# Reading a minibinder interface on glutamyl-tRNA amidotransferase

The target is glutamyl-tRNA amidotransferase from Candidatus Gottesmanbacteria, possibly a single domain of it.

Target sequence: MIKDDIQKAIFQALKEKKETDLKALRFILSEIKYAEIDTRKELTDDEVVLLLHKEINKRKEAVTYFIKGKRNDLVEEEEKQIEVIKKYMPQELTNRELEKIIDKILSSTAEKNFGRIIGLVMAKVKGRTDGRTVSDIVQKKISPK

Starting binder sequence: MTVQEFAEKAEKNPSLVGELVNFIRGRRLTEDEVDALMALVFILERPYVLSELTPEEARDYREFERMALEAARALQ

Every structure and binding effect described here is predicted by computation rather than measured.

## The binder's third helix and the target's Y65 and F66

What happens to binding when the starting binder, our first reference, carries F to V at position 42, E to D at 45 and R to F at 46? In its third helix, F42 lies against target E61, A62, Y65 and F66, while E45 and R46 form salt bridges with target K58 and E78, respectively.

Binding is predicted to deteriorate sharply. The mutant cannot be placed reliably, so its contacts are unknown. Valine probably covers too little of the aromatic patch, though any of the changes could contribute.

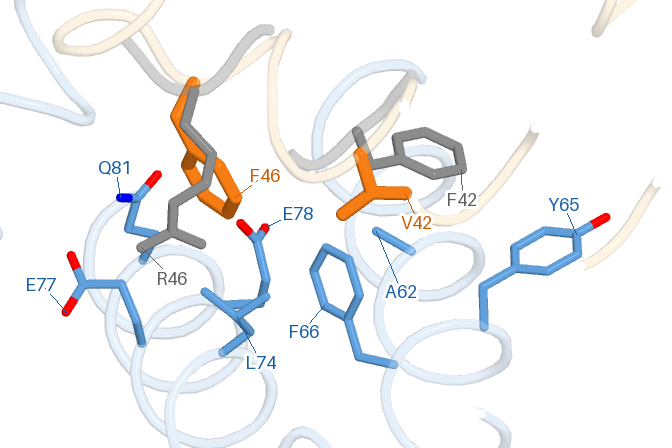
F to V at 42 and R to F at 46, overlaid on the reference pose, with old side chains gray, new ones orange and target residues, including Y65, F66 and E78, blue. Dashes in these pictures mark polar contacts in a single prediction; the text follows the consensus of the predictions, so the two can differ.

Does I to Q at position 43 leave binding increased, decreased or unchanged? Binder I43 rests against target F66 and L74.

Decreased, by prediction, with no dependable binding geometry. A polar amide likely suits these hydrophobic neighbours poorly.

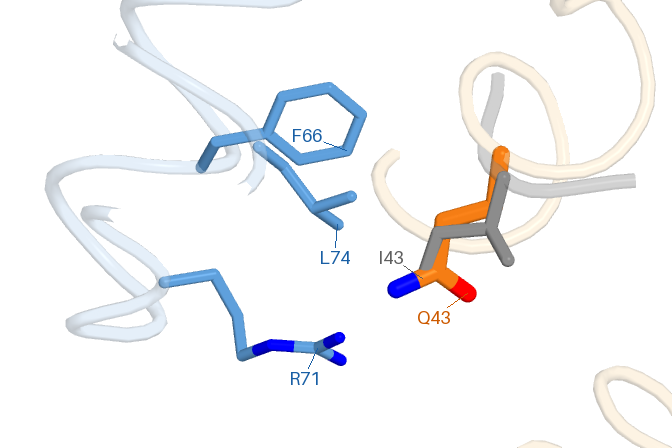
I to Q at 43, beside target F66, R71 and L74.

Is D to Q at position 35, with E to A at 45, affinity-enhancing, affinity-reducing or affinity-neutral? Binder D35 touches target Y65 and pairs with K68; binder E45 pairs with target K58.

Strongly affinity-reducing, as modelled. The binder's placement becomes uncertain. Removing acids that face lysines may be responsible, but their separate roles are unresolved.

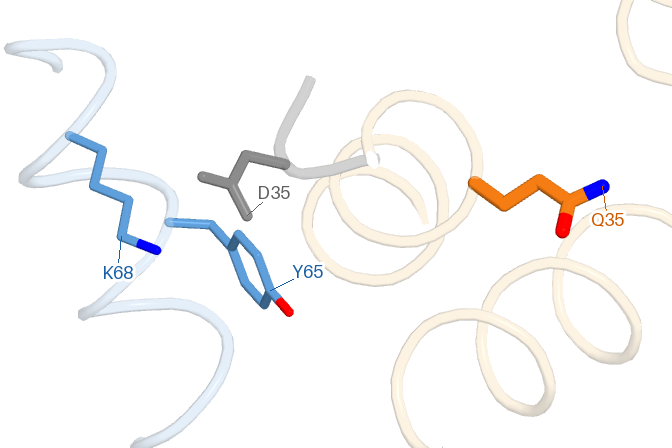
D to Q at 35, overlaid on the reference pose near target Y65 and K68.

What happens with E to W at position 11 and M to Q at 38? Binder E11, in the first helix, forms a salt bridge with target R71, and binder M38 leans on target Y65.

Predicted binding deteriorates greatly, and no convincing complex emerges. The cause could be the missing charge, the more polar surface facing the tyrosine, or both.

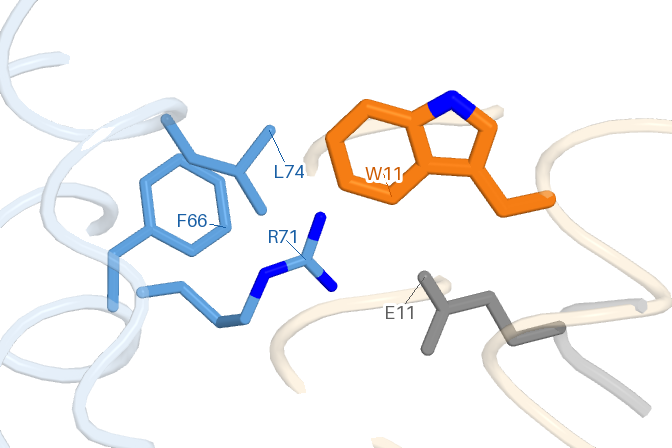
E to W at 11, near target F66, R71 and L74.

Is binding increased, decreased or unchanged by I to N at position 43, R to E at 46 and Y to D at 48? Binder I43 meets target F66 and L74, R46 pairs with target E78, and Y48 grazes target K23.

Greatly decreased, the prediction suggests, with the docking unresolved. Position 43 again turns polar, and an acid at 46 may repel target E78.

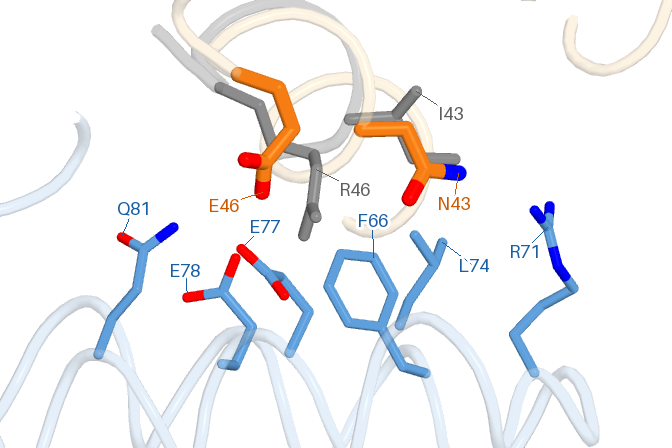
I to N at 43 and R to E at 46, overlaid on the reference pose near target F66, L74 and E78.

How would you categorise the affinity effect of D to E at position 35, F to D at 42 and Y to F at 48? Binder D35 meets target Y65 and K68, F42 covers the patch around target A62, and Y48 brushes target K23.

Strongly affinity-reducing, by computation. No trustworthy arrangement is found. A charge in place of the ring at 42 is the likeliest culprit, although it is not tested alone.

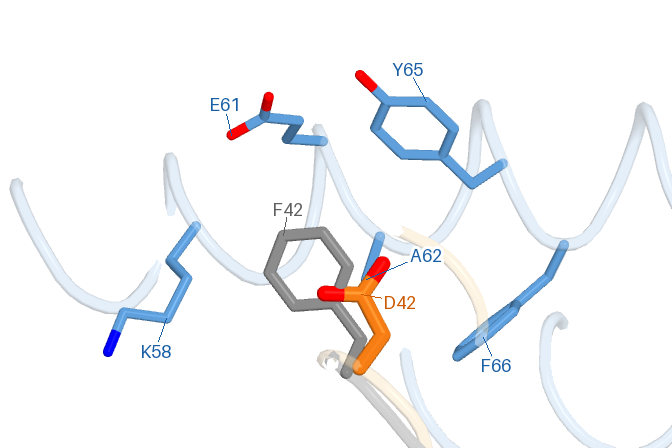
F to D at 42, overlaid on the reference pose near target E61, A62, Y65 and F66.

## The charged residues along the interface

What happens with E to K at position 8, M to Q at 38 and E to R at 45? Binder E8 has no lasting target contact, M38 touches target Y65, and E45 pairs with target K58.

Binding is expected to deteriorate. Without a reliable complex, the cause stays open. Glutamine at 38 again appears in a poorer mutant, which suggests that methionine suits the site better.

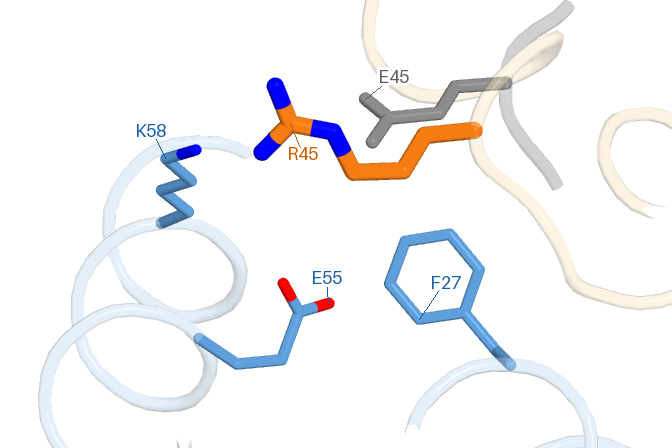
E to R at 45, near target F27, E55 and K58.

Is binding increased, decreased or unchanged by E to R at position 45, L to R at 69 and A to V at 72? Binder E45 pairs with target K58, while L69 and A72, in the binder's fourth helix, make no consistent target contact.

Increased, as predicted, and this mutant becomes the reference. Binder R45 forms a salt bridge with target E55 and lies against K58 despite their like charges. Binder R69 pairs with target E61 and V72 grazes target Y65, while binder R46 loses target E78. The new charge pairs plausibly outweigh that loss. Since R45 also occurs in the previous mutant, its accompanying changes evidently matter.

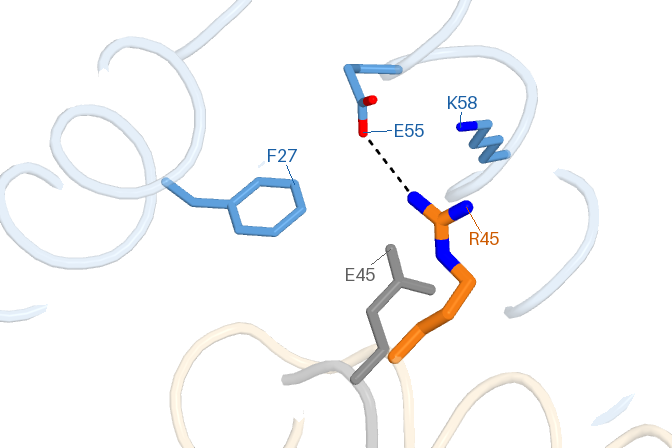
E to R at 45, with target F27, E55 and K58.

Is E to A at position 8, with D to N at 35, affinity-enhancing, affinity-reducing or affinity-neutral? Binder E8 has no regular target partner, and D35 pairs with target K68.

Affinity-enhancing, by prediction, so both changes carry forward. Binder A8 remains out of steady contact, and N35 rests against target K68 without the salt bridge. That bridge seems dispensable, but the contacts do not explain the gain.

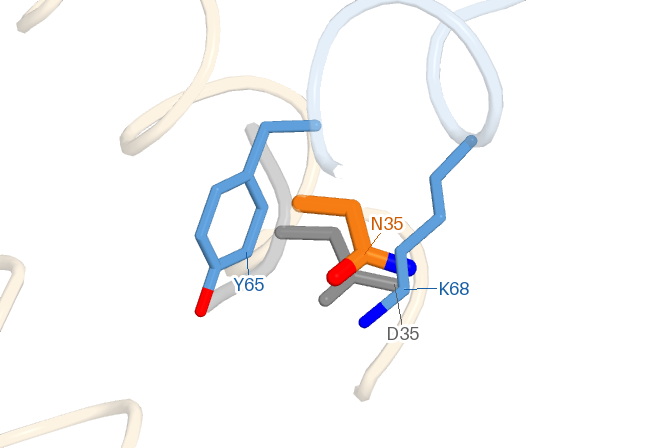
D to N at 35, beside target Y65 and K68.

What happens with A to M at position 39 and R to F at 45? Binder A39 touches target F66; binder R45 pairs with target E55, close to the positive K58 and R59.

Predicted binding stays about level, and the reference stands. Binder M39 reaches target F66, G69 and R71, whereas F45 holds no persistent contact. Extra packing at 39 may offset the loss at 45.

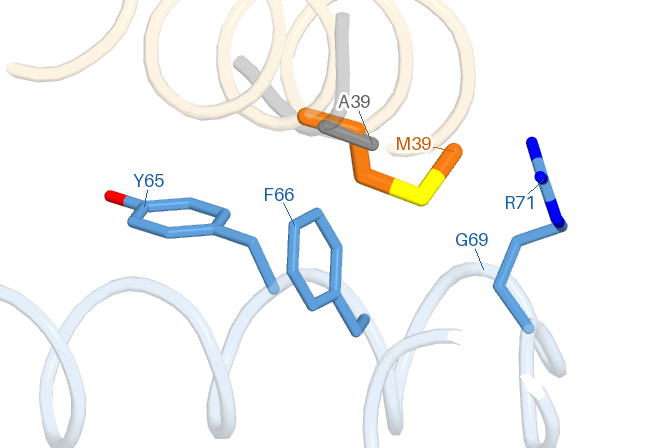
A to M at 39, among target Y65, F66, G69 and R71.

Is binding increased, decreased or unchanged by E to Q at position 11 and R to P at 45? The old residues form salt bridges with target R71 and E55, respectively.

Decreased, as modelled. Those bridges vanish. Binder P45 meets target F27 in place of binder P47, and binder V49 touches target S30. Binder F42 loses target F66, while R46 leaves target E77, its partner in the reference, and approaches the positive R59. Lost charge pairs and proline's tendency to distort a helix may both contribute.

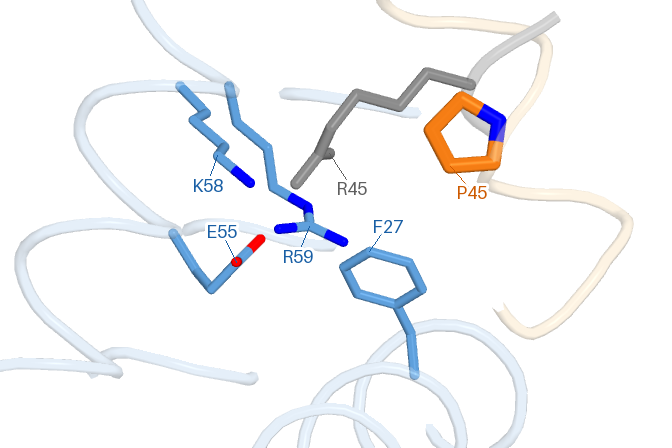
R to P at 45, near target F27, E55, K58 and R59.

## Around the third helix's far end and the target's F27

Is S to G at position 51 affinity-enhancing, affinity-reducing or affinity-neutral? Binder S51 sits in the loop after the third helix, without a stable target contact.

Strongly affinity-enhancing, by prediction, making this the new reference. G51 itself only brushes target Y34. Elsewhere, binder N35 gains target Y65, R45 adds a salt bridge with target E31, and R46 hydrogen-bonds to the backbone of target K23. Binder R46 gives up target E77, and P47 gives up target F27. Glycine's backbone freedom may let the helix settle more favorably.

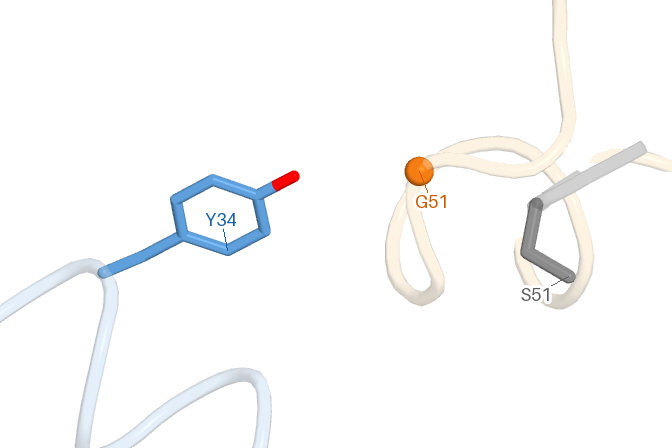
S to G at 51, near target Y34.

What happens with R to M at position 45? Binder R45 now lies against target F27 and K58 and pairs with target E31 and E55.

Binding is predicted to deteriorate. M45 merely grazes target F27, and binder V49 loses its backbone hydrogen bond to target S30. Methionine is long but uncharged, so this lone change suggests that arginine's charge pairs outweigh repulsion from target K58 and R59.

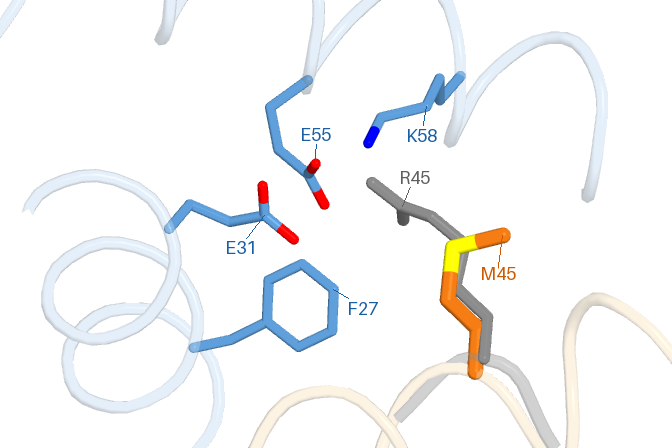
R to M at 45, among target F27, E31, E55 and K58.

Is binding increased, decreased or unchanged by F to V at position 42, R to K at 46 and Y to H at 48? Binder F42 covers target E61, A62, Y65 and F66, R46 engages target K23 and F27, and Y48 has no steady partner.

Greatly decreased, by computation, and the binder shifts. Its V42 retains only target A62 and F66, while K46 pairs with target E78 near the positive R59. Binder P47 regains target F27, but R45 loses target F27, E31 and K58. The smaller side chain at 42 and the lost hydrogen bond at 46 may together unseat the helix.

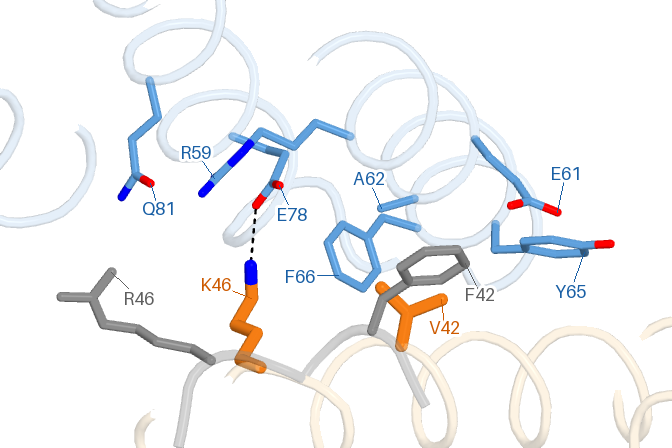
F to V at 42 and R to K at 46, near target R59, A62, Y65, F66 and E78.

How would you categorise the affinity effect of I to A at position 24? This residue, in the binder's second helix, makes no sustained target contact.

Roughly affinity-neutral, as predicted, and the change is not kept. A24 also lacks a target partner, which probably explains the indifference.

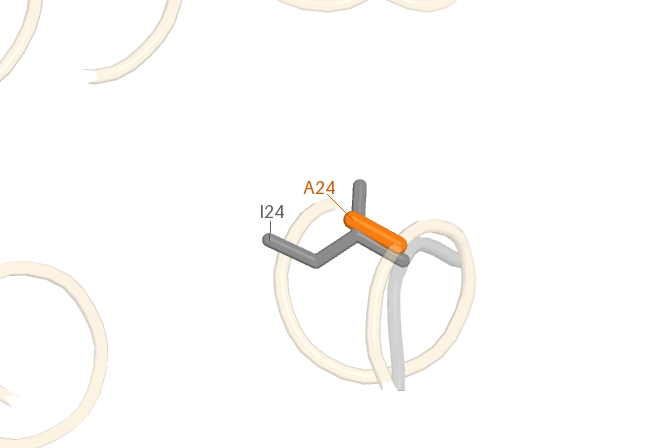
I to A at 24, with no target residue close enough to draw.

What happens with R to H at position 45, V to W at 49 and L to N at 50? Binder R45 bridges target E31 and E55, V49 touches target F27 and makes a backbone hydrogen bond with S30, and binder L50 skims target R26, F27 and S30.

Binding is expected to deteriorate. Binder W49 spreads over target F27, E31 and Y34 and hydrogen-bonds to S30, but binder H45 and N50 make only glancing contacts. Binder R46 leaves target K23 for E78, near R59. Tryptophan's added surface apparently cannot make up for the lost arginine contacts.

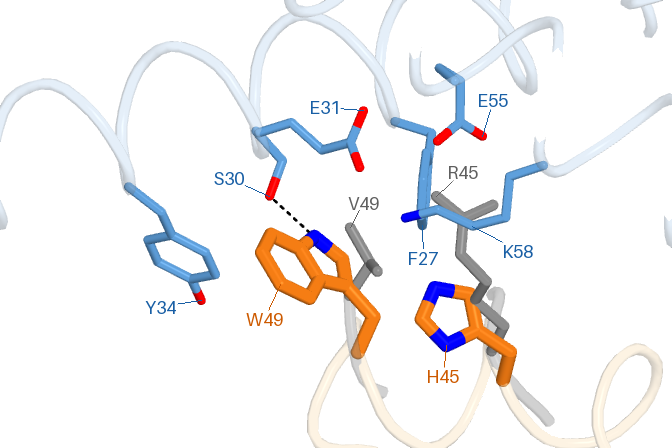
V to W at 49 and R to H at 45, near target F27, S30, E31, Y34 and E55.

## The whole interface

The best design is the mutant that introduces G51, which also carries A8, N35, R45, R69 and V72. It is predicted to bind far better than the start, through a confidently modelled interface.

Its sequence: MTVQEFAAKAEKNPSLVGELVNFIRGRRLTEDEVNALMALVFILRRPYVLGELTPEEARDYREFERMAREAVRALQ

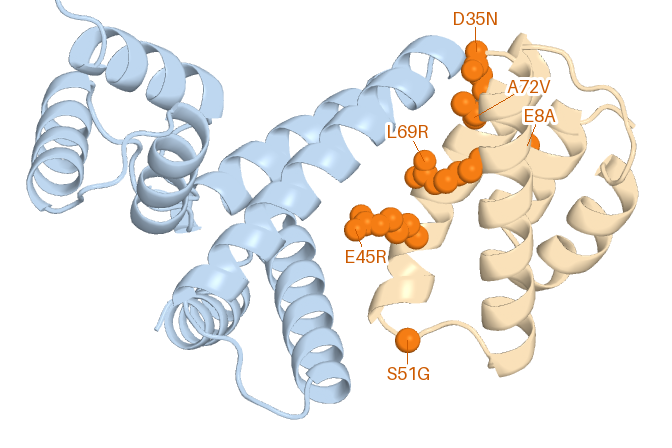
The final complex, with the target pale blue, the binder pale orange and side chains that differ from the start as orange spheres.

The predictions favor a helix presenting hydrophobic M38, A39, F42 and I43 to the target patch of A62, Y65, F66 and L74. Around it they favor complementary charges: binder E11 for target R71, R69 for target E61, and R45 for target E31 and E55. A neutral N35 suffices beside target K68. At the helix's far end, they favor binder R46 against target K23 and F27, V49 against target F27 and S30, and glycine at loop position 51.

Single changes argue against polar glutamine at 43 and uncharged methionine at 45. Combined changes also disfavor, less conclusively, a small or charged residue at 42, a polar one at 38, and replacing binder E11 or R46.